# Substitutions in a minibinder against Bacteroidales dihydrofolate reductase

A proline in a surface loop, followed by a glycine and two arginines, marks the site that this 83-residue helical minibinder is modelled to occupy on dihydrofolate reductase from Bacteroidales. All structures and binding outcomes described here are computed, not measured.

Target sequence: MDLNIIVAAGRNGEIGREGDLIWRISSDLKRFRSLTMGHPIIMGRKTWDSLSKKPLPGRRNIVMSRNAGLDAPGAEVVDSPEAALHLTEGETPFVMGGEQIYRIFLPYATRIYLTEIDASCDDADAWLLFPPDSGQWRPEEVGEIEHTPDGIAYRYVTYEKIQTKC

Starting binder sequence: ETLDEMVERLAAGGMKEPDLDFAKMLARQIKLYRRLAKESKNPRVRAAARRAAEEIERYLRSGEKSPELYEAMEELSDALMAD

The two are predicted to dock like this:
């Protein structure tokens, strides 16, 4: 089963602050929509709460929470990674965070869509190690460096899981 | 024909998971888009929501995904983000 992680990270692996994105890059947000459109998206409760416009259109919004009674209108709520994987059998889901959700699903992931941001944030409260372990992941595609209007350099890197040989 | 009846017809016609789950999700989302098409104060959101609702209904009636459906959903997503 193919499972994708999609994430933006700063120079030191910063992925979040107070349950939200640290850097909002218009090109990255459009890329996120284009990549995920028509696919299931899996997120934690904090990420769901951070969305200003929910559910995200054209995608099955799946929220992981230990509280099966969580009120998440427009989303499907699951309480385990196994339930999320079963629910998305036959599809290609994208995991969109936060930190705990990324860590839970990383062992199942077959591809990582990384937005590599050349900036740091001292106030970050969520991290994920990048680049991923080179023994398990290899770069499939490395984009050209782009810049935000205020000069922050970033690029898109896609990693694929290295297949285990006999 | 109601939204529920359209989804039931697709299932009876042989549509299986995951396509049926996608259709069910769209049948739920179209209600929001019909409301946005009438009530949003943002003309881009109104137009995008109208188009998305039209393309979703076309899909639910025919069972055939189209590039137009995905384009409409992307435009709606973009319009909501810009709002």
């Amino acid at each position: 089963m193919d499972l994708n992680i999609i994430v933006a990270a700063g120079r030191n692996g910063e992925i979040g602050r107070e349950g939200d994105l640290i850097w909002r890059i218009s090109s990255d947000l459009k890329r996120f929509r284009s990549l995920t459109m028509g696919h299931p998206i899996i997120m934690g409760r904090k990420t769901w709460d951070s969305l200003s416009k929910k559910p995200l259109p054209g995608r099955r919004n799946i929220v992981m929470s230990r509280n099966a009674g969580l009120d998440a209108p427009g989303a499907e709520v699951v309480d385990s990674p196994e339930a999320a994987l079963h629910l998305t059998e036959g599809e290609t889901p994208f995991v969109m965070g936060g930190e705990q959700i990324y860590r839970i699903f990383l062992p199942y992931a077959t591809r990582i869509y990384l937005t590599e941001i050349d900036a740091s944030c001292d106030d970050a409260d969520a991290w994920l190690l990048f680049p991923p372990d080179s023994g398990q992941w290899r770069p499939e595609e490395v984009g050209e460096i782009e810049h935000t209007p205020d000069g922050i350099a970033y690029r898109y890197v896609t990693y694929e899981k290295i297949q285990t040989k006999c | 024909e109601t939204l529920d009846e359209m989804v039931e017809r697709l299932a009876a016609g042989g549509m299986k998971e995951p396509d049926l789950d996608f259709a069910k999700m769209l049948a739920r989302q179209i209600k929001l888009y019909r409301r946005l098409a009438k009530e949003s104060k943002n003309p881009r959101v109104r137009a995008a929501a109208r188009r998305a609702a039209e393309e979703i209904e076309r899909y639910l009636r025919s069972g055939e995904k189209s590039p137009e459906l995905y384009e409409a959903m992307e435009e709606l997503s973009d319009a909501l983000m810009a709002d």

Helices 2 and 4 of the binder face the target around that proline, Pro57. Each mutant is made from the best design so far and compared with it, and all substitutions are in the binder.

## E74V

Glu74, in helix 4, rests against target Met37. Carrying E74V, the binder probably binds about as well as the starting design. Valine touches both Met37 and Arg33 of the target, apparently an even exchange, and the substitution is not kept.

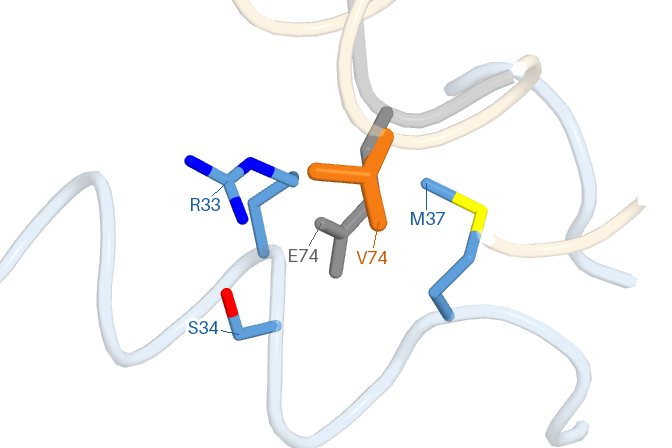
E74V is shown with the old side chain in gray, the new one in orange, and target Arg33, Ser34 and Met37 in blue. In every panel, a dashed line is a polar contact in that particular model; the text counts only contacts that most of the models share.

## M73F and D83Q

Met73 in helix 4 lies against target Met37 and Pro57, while the terminal Asp83 forms a salt bridge with target Lys53. Against the starting design, M73F with D83Q is predicted to leave a poorer binder. No reliable pose emerges. A rigid ring may fit badly where methionine can bend, and glutamine gives up the charge pairing, but the two effects cannot be separated.

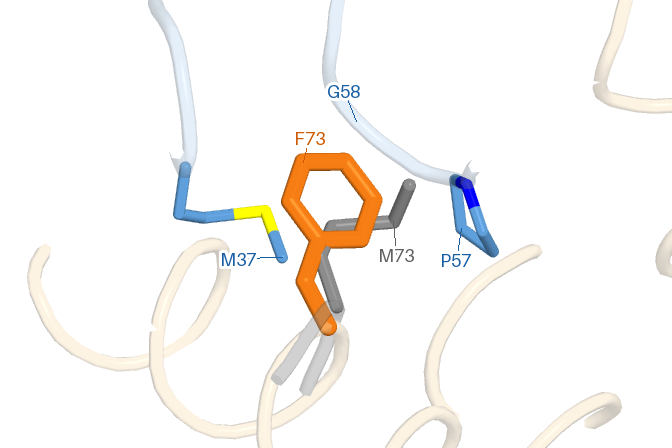
M73F is overlaid on the earlier pose beside target Met37, Pro57 and Gly58.

## Y33M and S77Y

Tyr33 in helix 2 grazes target Pro57 and Gly58. Ser77 in helix 4 touches target Arg33 and Pro57 and hydrogen-bonds to Arg59. Where Y33M and S77Y are made, predicted affinity slips. The mutant cannot be placed with confidence. Tyrosine may be too large for the serine's space, although Y33M could also contribute.

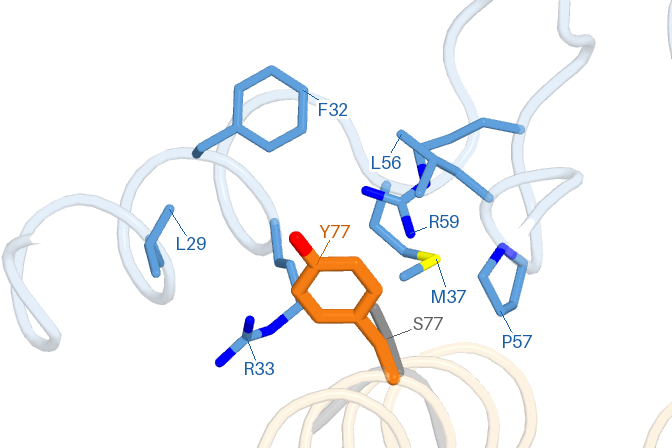
S77Y is overlaid on the earlier pose among target Leu29, Phe32, Arg33, Pro57 and Arg59.

## D21P and M73R

Asp21 in helix 2 forms a salt bridge with target Arg60, and binder Met73 contacts target Met37 and Pro57. The interface with D21P and M73R is likely worse than that of the starting design. Its geometry is uncertain. Proline tends to disrupt helices and arginine brings charge to a nonpolar patch, so either could be responsible.

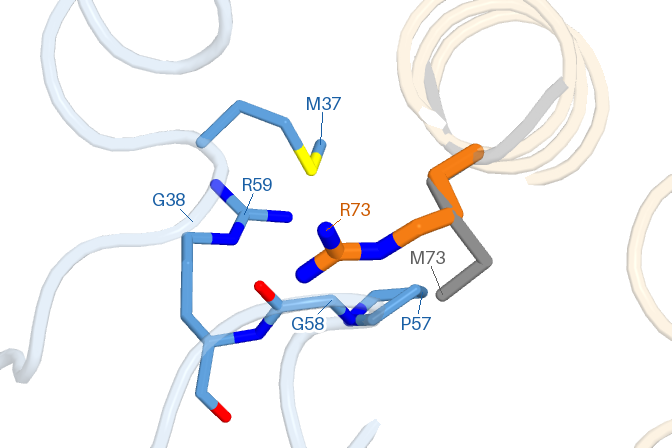
M73R is overlaid on the earlier pose near target Met37, Pro57 and Gly58.

## D21A and L32M

In helix 2, Asp21 pairs with target Arg60, while Leu32 has no steady contact with the target. Carrying D21A and L32M, the binder is predicted to bind far more strongly, and it becomes the best design so far. Ala21 still touches target Arg60, and Met32 reaches target Pro55. The salt bridge is evidently dispensable. The gain may come from alanine's preference for helices, the new nonpolar contact, or both.

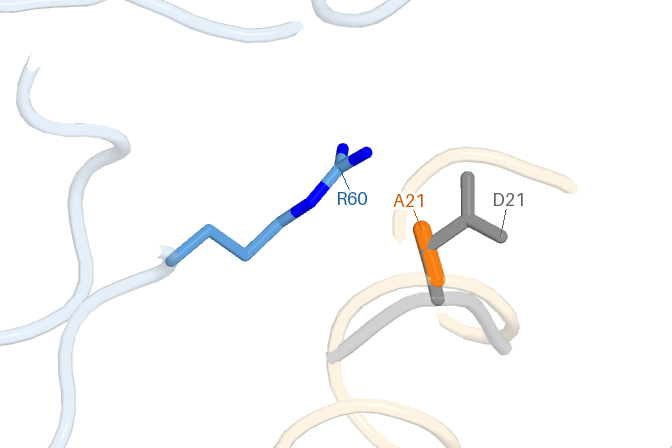
D21A is shown beside target Arg60.

## A21L and M81Q

Ala21 sits against target Arg60, and Met81 in helix 4 against target Leu29. Relative to the best design so far, A21L with M81Q is predicted to leave a much poorer binder. The pose changes: Leu21 meets target Tyr159, and Gln81 only brushes target Gln100 and Arg103. Added bulk at one end of the interface, or lost nonpolar contact at the other, may disfavor the original arrangement.

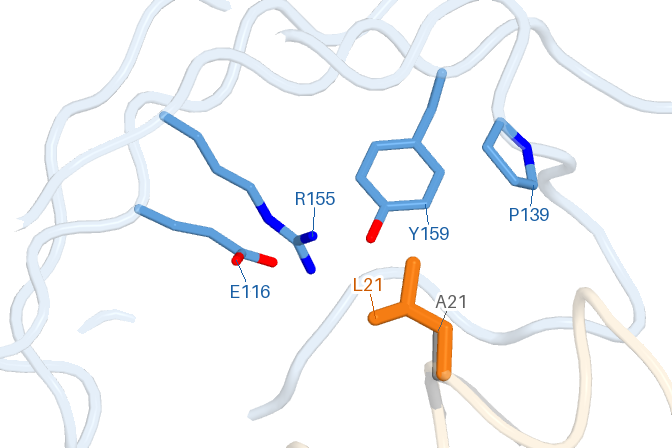
A21L is shown near target Glu116, Pro139, Arg155 and Tyr159, with the earlier binder overlaid on the mutant's pose.

## M25D and Q29W

In helix 2, Met25 lies along target Gly58, Arg59 and Arg60. Binder Gln29 touches target Pro55 and hydrogen-bonds to the backbone of Leu56, Gly58 and Arg59 in the same loop. Where M25D and Q29W are made, computed affinity falls sharply. No dependable pose is found. Aspartate is short and charged, and tryptophan cannot reproduce the amide's hydrogen bonds, so both plausibly loosen the hold on this loop.

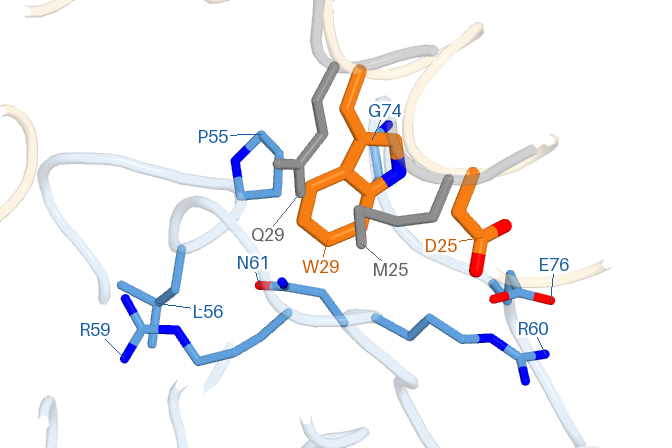
Q29W and M25D are overlaid on the earlier pose near target Pro55, Leu56, Arg59 and Arg60.

## M73L

Met73 now contacts target Met37 and Gly58. The interface with M73L is predicted to be better than that of the best design so far, and the substitution is carried forward. Leucine touches the same two residues, so the contacts alone do not explain the gain. It may fill the space with less flexibility to lose on binding.

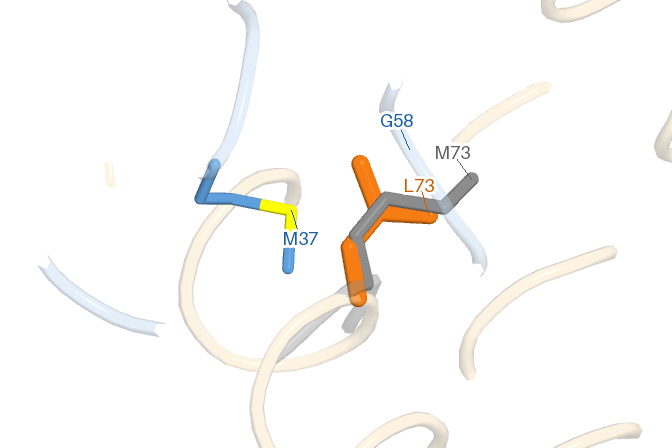
M73L is shown with target Met37 and Gly58.

## F22T and M25W

Phe22 in helix 2 lightly touches target Gly38 and Gly58, while binder Met25 covers target Gly58 through Arg60. Carrying F22T and M25W, the binder is expected to be far weaker than the best design so far. Its placement is unresolved. Tryptophan may be too bulky to lie along the loop, and threonine may weaken the helix.

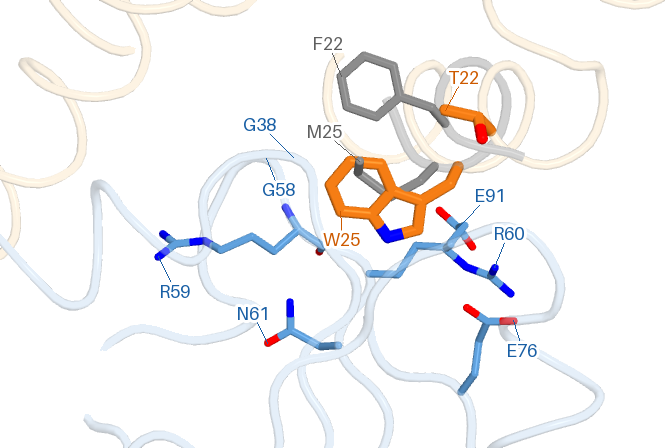
M25W and F22T are overlaid on the earlier pose near target Gly38, Gly58, Arg59 and Arg60.

## Q29Y and L76W

Gln29 hydrogen-bonds to the backbone of target Gly58 and Arg59, and Leu76 in helix 4 leans on target Pro57. Against the best design so far, Q29Y with L76W is predicted to bind much more poorly. The model settles on no clear pose. Large rings could crowd the loop from either helix, and the glutamine's backbone bonds are presumably lost.

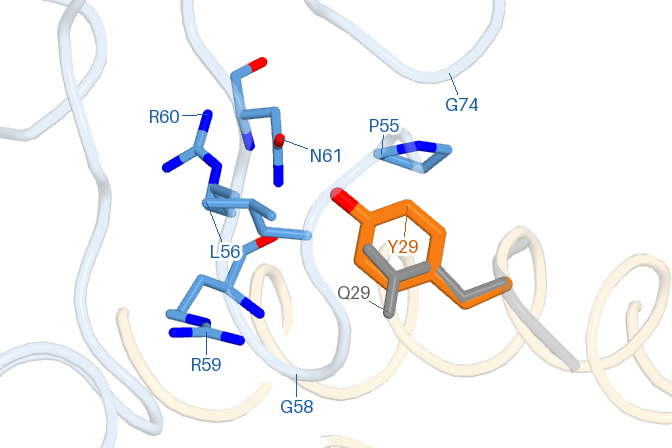
Q29Y is overlaid on the earlier pose near target Pro55, Leu56, Gly58 and Arg59.

## S77Q

Ser77 touches target Pro57 and hydrogen-bonds to target Arg59. Where S77Q is made, modelled affinity declines. Glutamine keeps both interactions and adds target Arg33, while binder Tyr70 settles against target Met37. However, binder Gln29 loses its bond to the Arg59 backbone, and binder Tyr33 and Leu80 lose contact with Pro57. The longer side chain may ease the binder away from the loop.

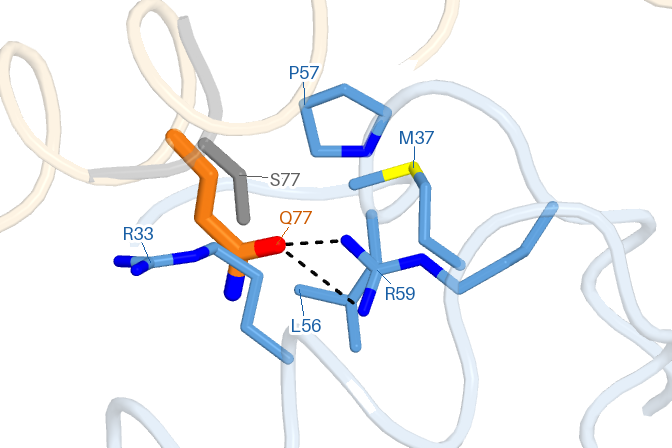
S77Q is shown with target Arg33, Met37, Leu56, Pro57 and Arg59.

## S77F

The same serine, beside target Pro57 and Arg59, becomes phenylalanine. The interface with S77F is likely worse than that of the best design so far. The ring reaches target Leu29, Phe32, Arg33, Pro57 and Arg59, and binder Asp78 gains contact with target Arg33, but the serine's hydrogen bond is gone. Since glutamine keeps that bond and also fares worse, small size seems to matter more here than broad contact.

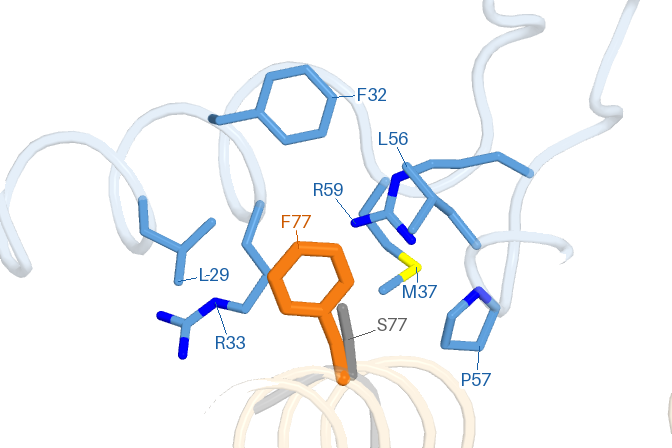
S77F is shown among target Leu29, Phe32, Arg33, Pro57 and Arg59.

## L73A and M81E

Leu73 contacts target Met37 and Gly58, and binder Met81 contacts target Leu29. Carrying L73A and M81E, the binder is predicted to be far weaker. No trustworthy pose results. Alanine shortens one nonpolar side chain and glutamate replaces another with a charge, so either could undermine the attachment of helix 4.

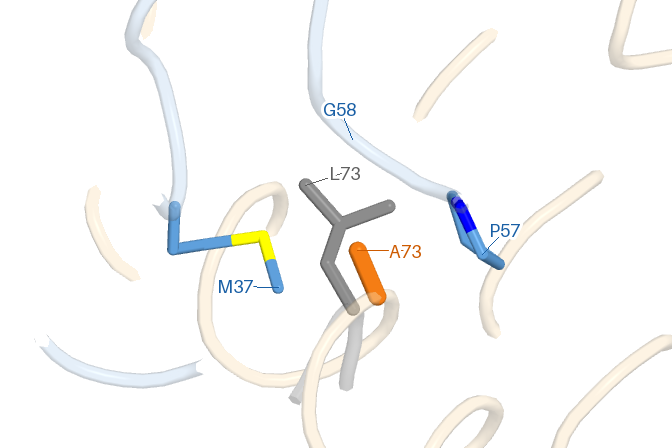
L73A is shown with target Met37, Pro57 and Gly58.

## M25Y

Met25 runs along target Gly58, Arg59 and Arg60. Against the best design so far, M25Y is predicted to leave a far poorer binder. Tyrosine keeps these contacts and hydrogen-bonds to the backbone of Gly58 and Arg59, while binder Gln29 loses its bonds to both. The tyrosine appears to displace a better-suited partner for that backbone.

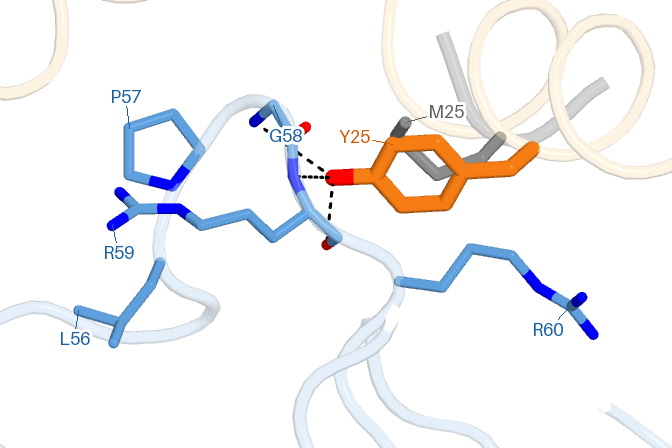
M25Y is shown along target Leu56 through Arg60.

## Y70A and L80I

In helix 4, Tyr70 skims target Met37 and Gly38, and Leu80 rests on target Lys53 and Pro57. Where Y70A and L80I are made, expected affinity drops steeply. The pose is too uncertain for contacts to explain why. Lost bulk at position 70 and branching near the backbone at position 80 are both possible causes.

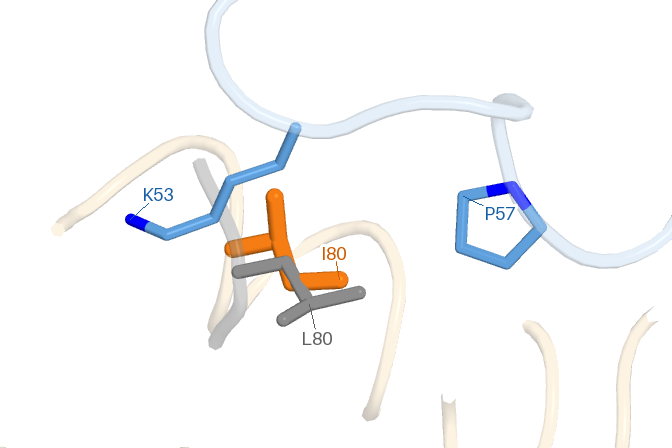
L80I is shown with target Lys53 and Pro57.

## I30G and Y70R

Ile30 in helix 2 makes no lasting target contact, and Tyr70 only grazes target Met37 and Gly38. The interface with I30G and Y70R is predicted to improve on the best design so far, and both substitutions are kept. Arg70 hydrogen-bonds to the backbone of target Ser34 and lies against Met37, while binder Gly30 still has no steady contact. Binder Gln29 gains target Pro57 but loses its bond to the Arg59 backbone. Arginine's reach offers the more visible explanation, although an indirect effect of glycine cannot be excluded.

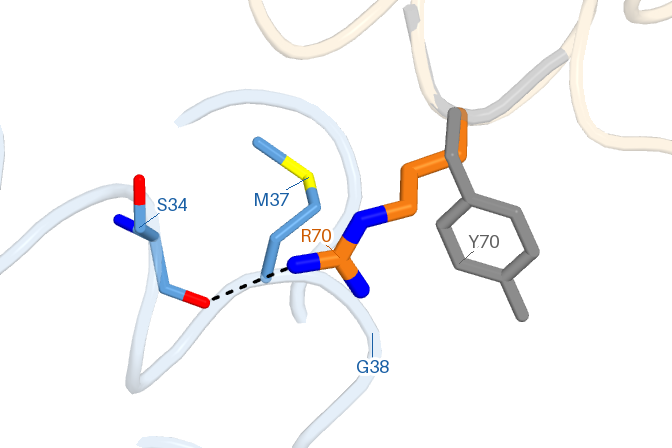
Y70R is shown with target Ser34, Met37 and Gly38.

## L73I

Leu73 sits against target Met37 and Gly58. Carrying L73I, the binder is predicted to be much weaker than the best design so far, which is retained. The mutant has no well-defined pose. Isoleucine matches leucine in size but branches closer to the backbone, suggesting that this position is sensitive to shape.

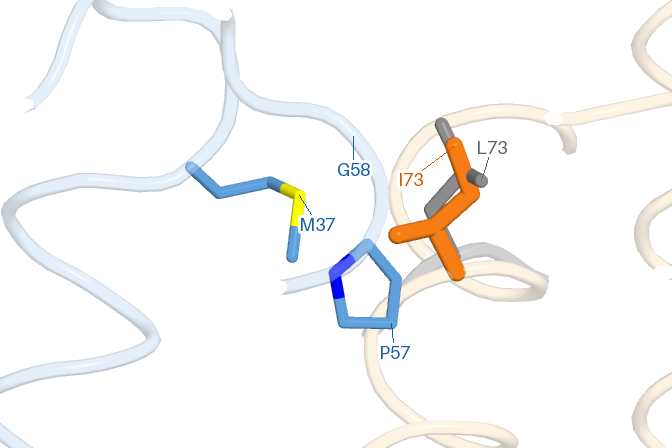
L73I is overlaid on the earlier pose beside target Met37, Pro57 and Gly58.

## The final design and the target's preferences

The best design overall carries D21A, I30G, L32M, Y70R and M73L. It is predicted to bind far better than the starting design, with a confidently modelled interface.

Final binder sequence: ETLDEMVERLAAGGMKEPDLAFAKMLARQGKMYRRLAKESKNPRVRAAARRAAEEIERYLRSGEKSPELREALEELSDALMAD

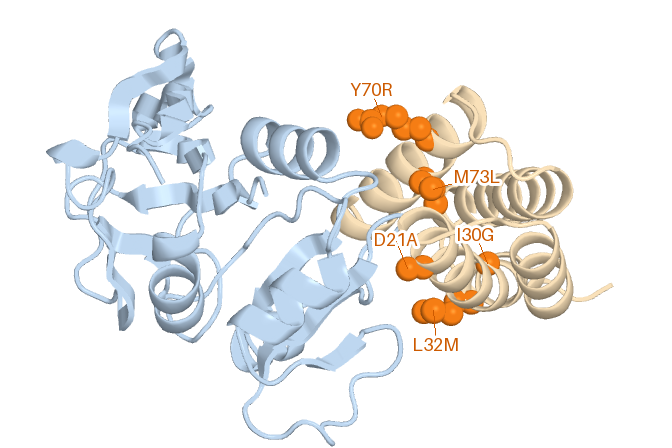
The final complex is shown with the target in pale blue, the binder in pale orange, and side chains that differ from the start as orange spheres.

The predictions favor two helices fitted closely around the target loop from Pro55 to Arg59. On binder helix 2, they favor a flexible, nonpolar Met25 along the loop and a Gln29 amide free to bond to its backbone. A small Ala21 beside target Arg60 and Met32 against target Pro55 are favored as a pair.

On binder helix 4, the clearest preferences are leucine at position 73, against target Met37 and Gly58, and a small, hydrogen-bonding serine at position 77. A long Arg70 reaching the target backbone is favored, although it is assessed only with Gly30. Binder Leu76, Leu80 and Met81 supply nonpolar contacts, and Glu74, Asp78 and Asp83 pair with target Arg33 or Lys53. Position 74, however, tolerates valine in the starting design.

The predictions disfavor tyrosine at binder position 25, isoleucine at 73 and larger side chains at 77. With less certainty, because the evidence comes from paired substitutions, they also disfavor aromatic rings at 29, charge at 25 or 73, and polar residues at 81. Added contacts do not appear to help when they cost the binder its close fit to the loop.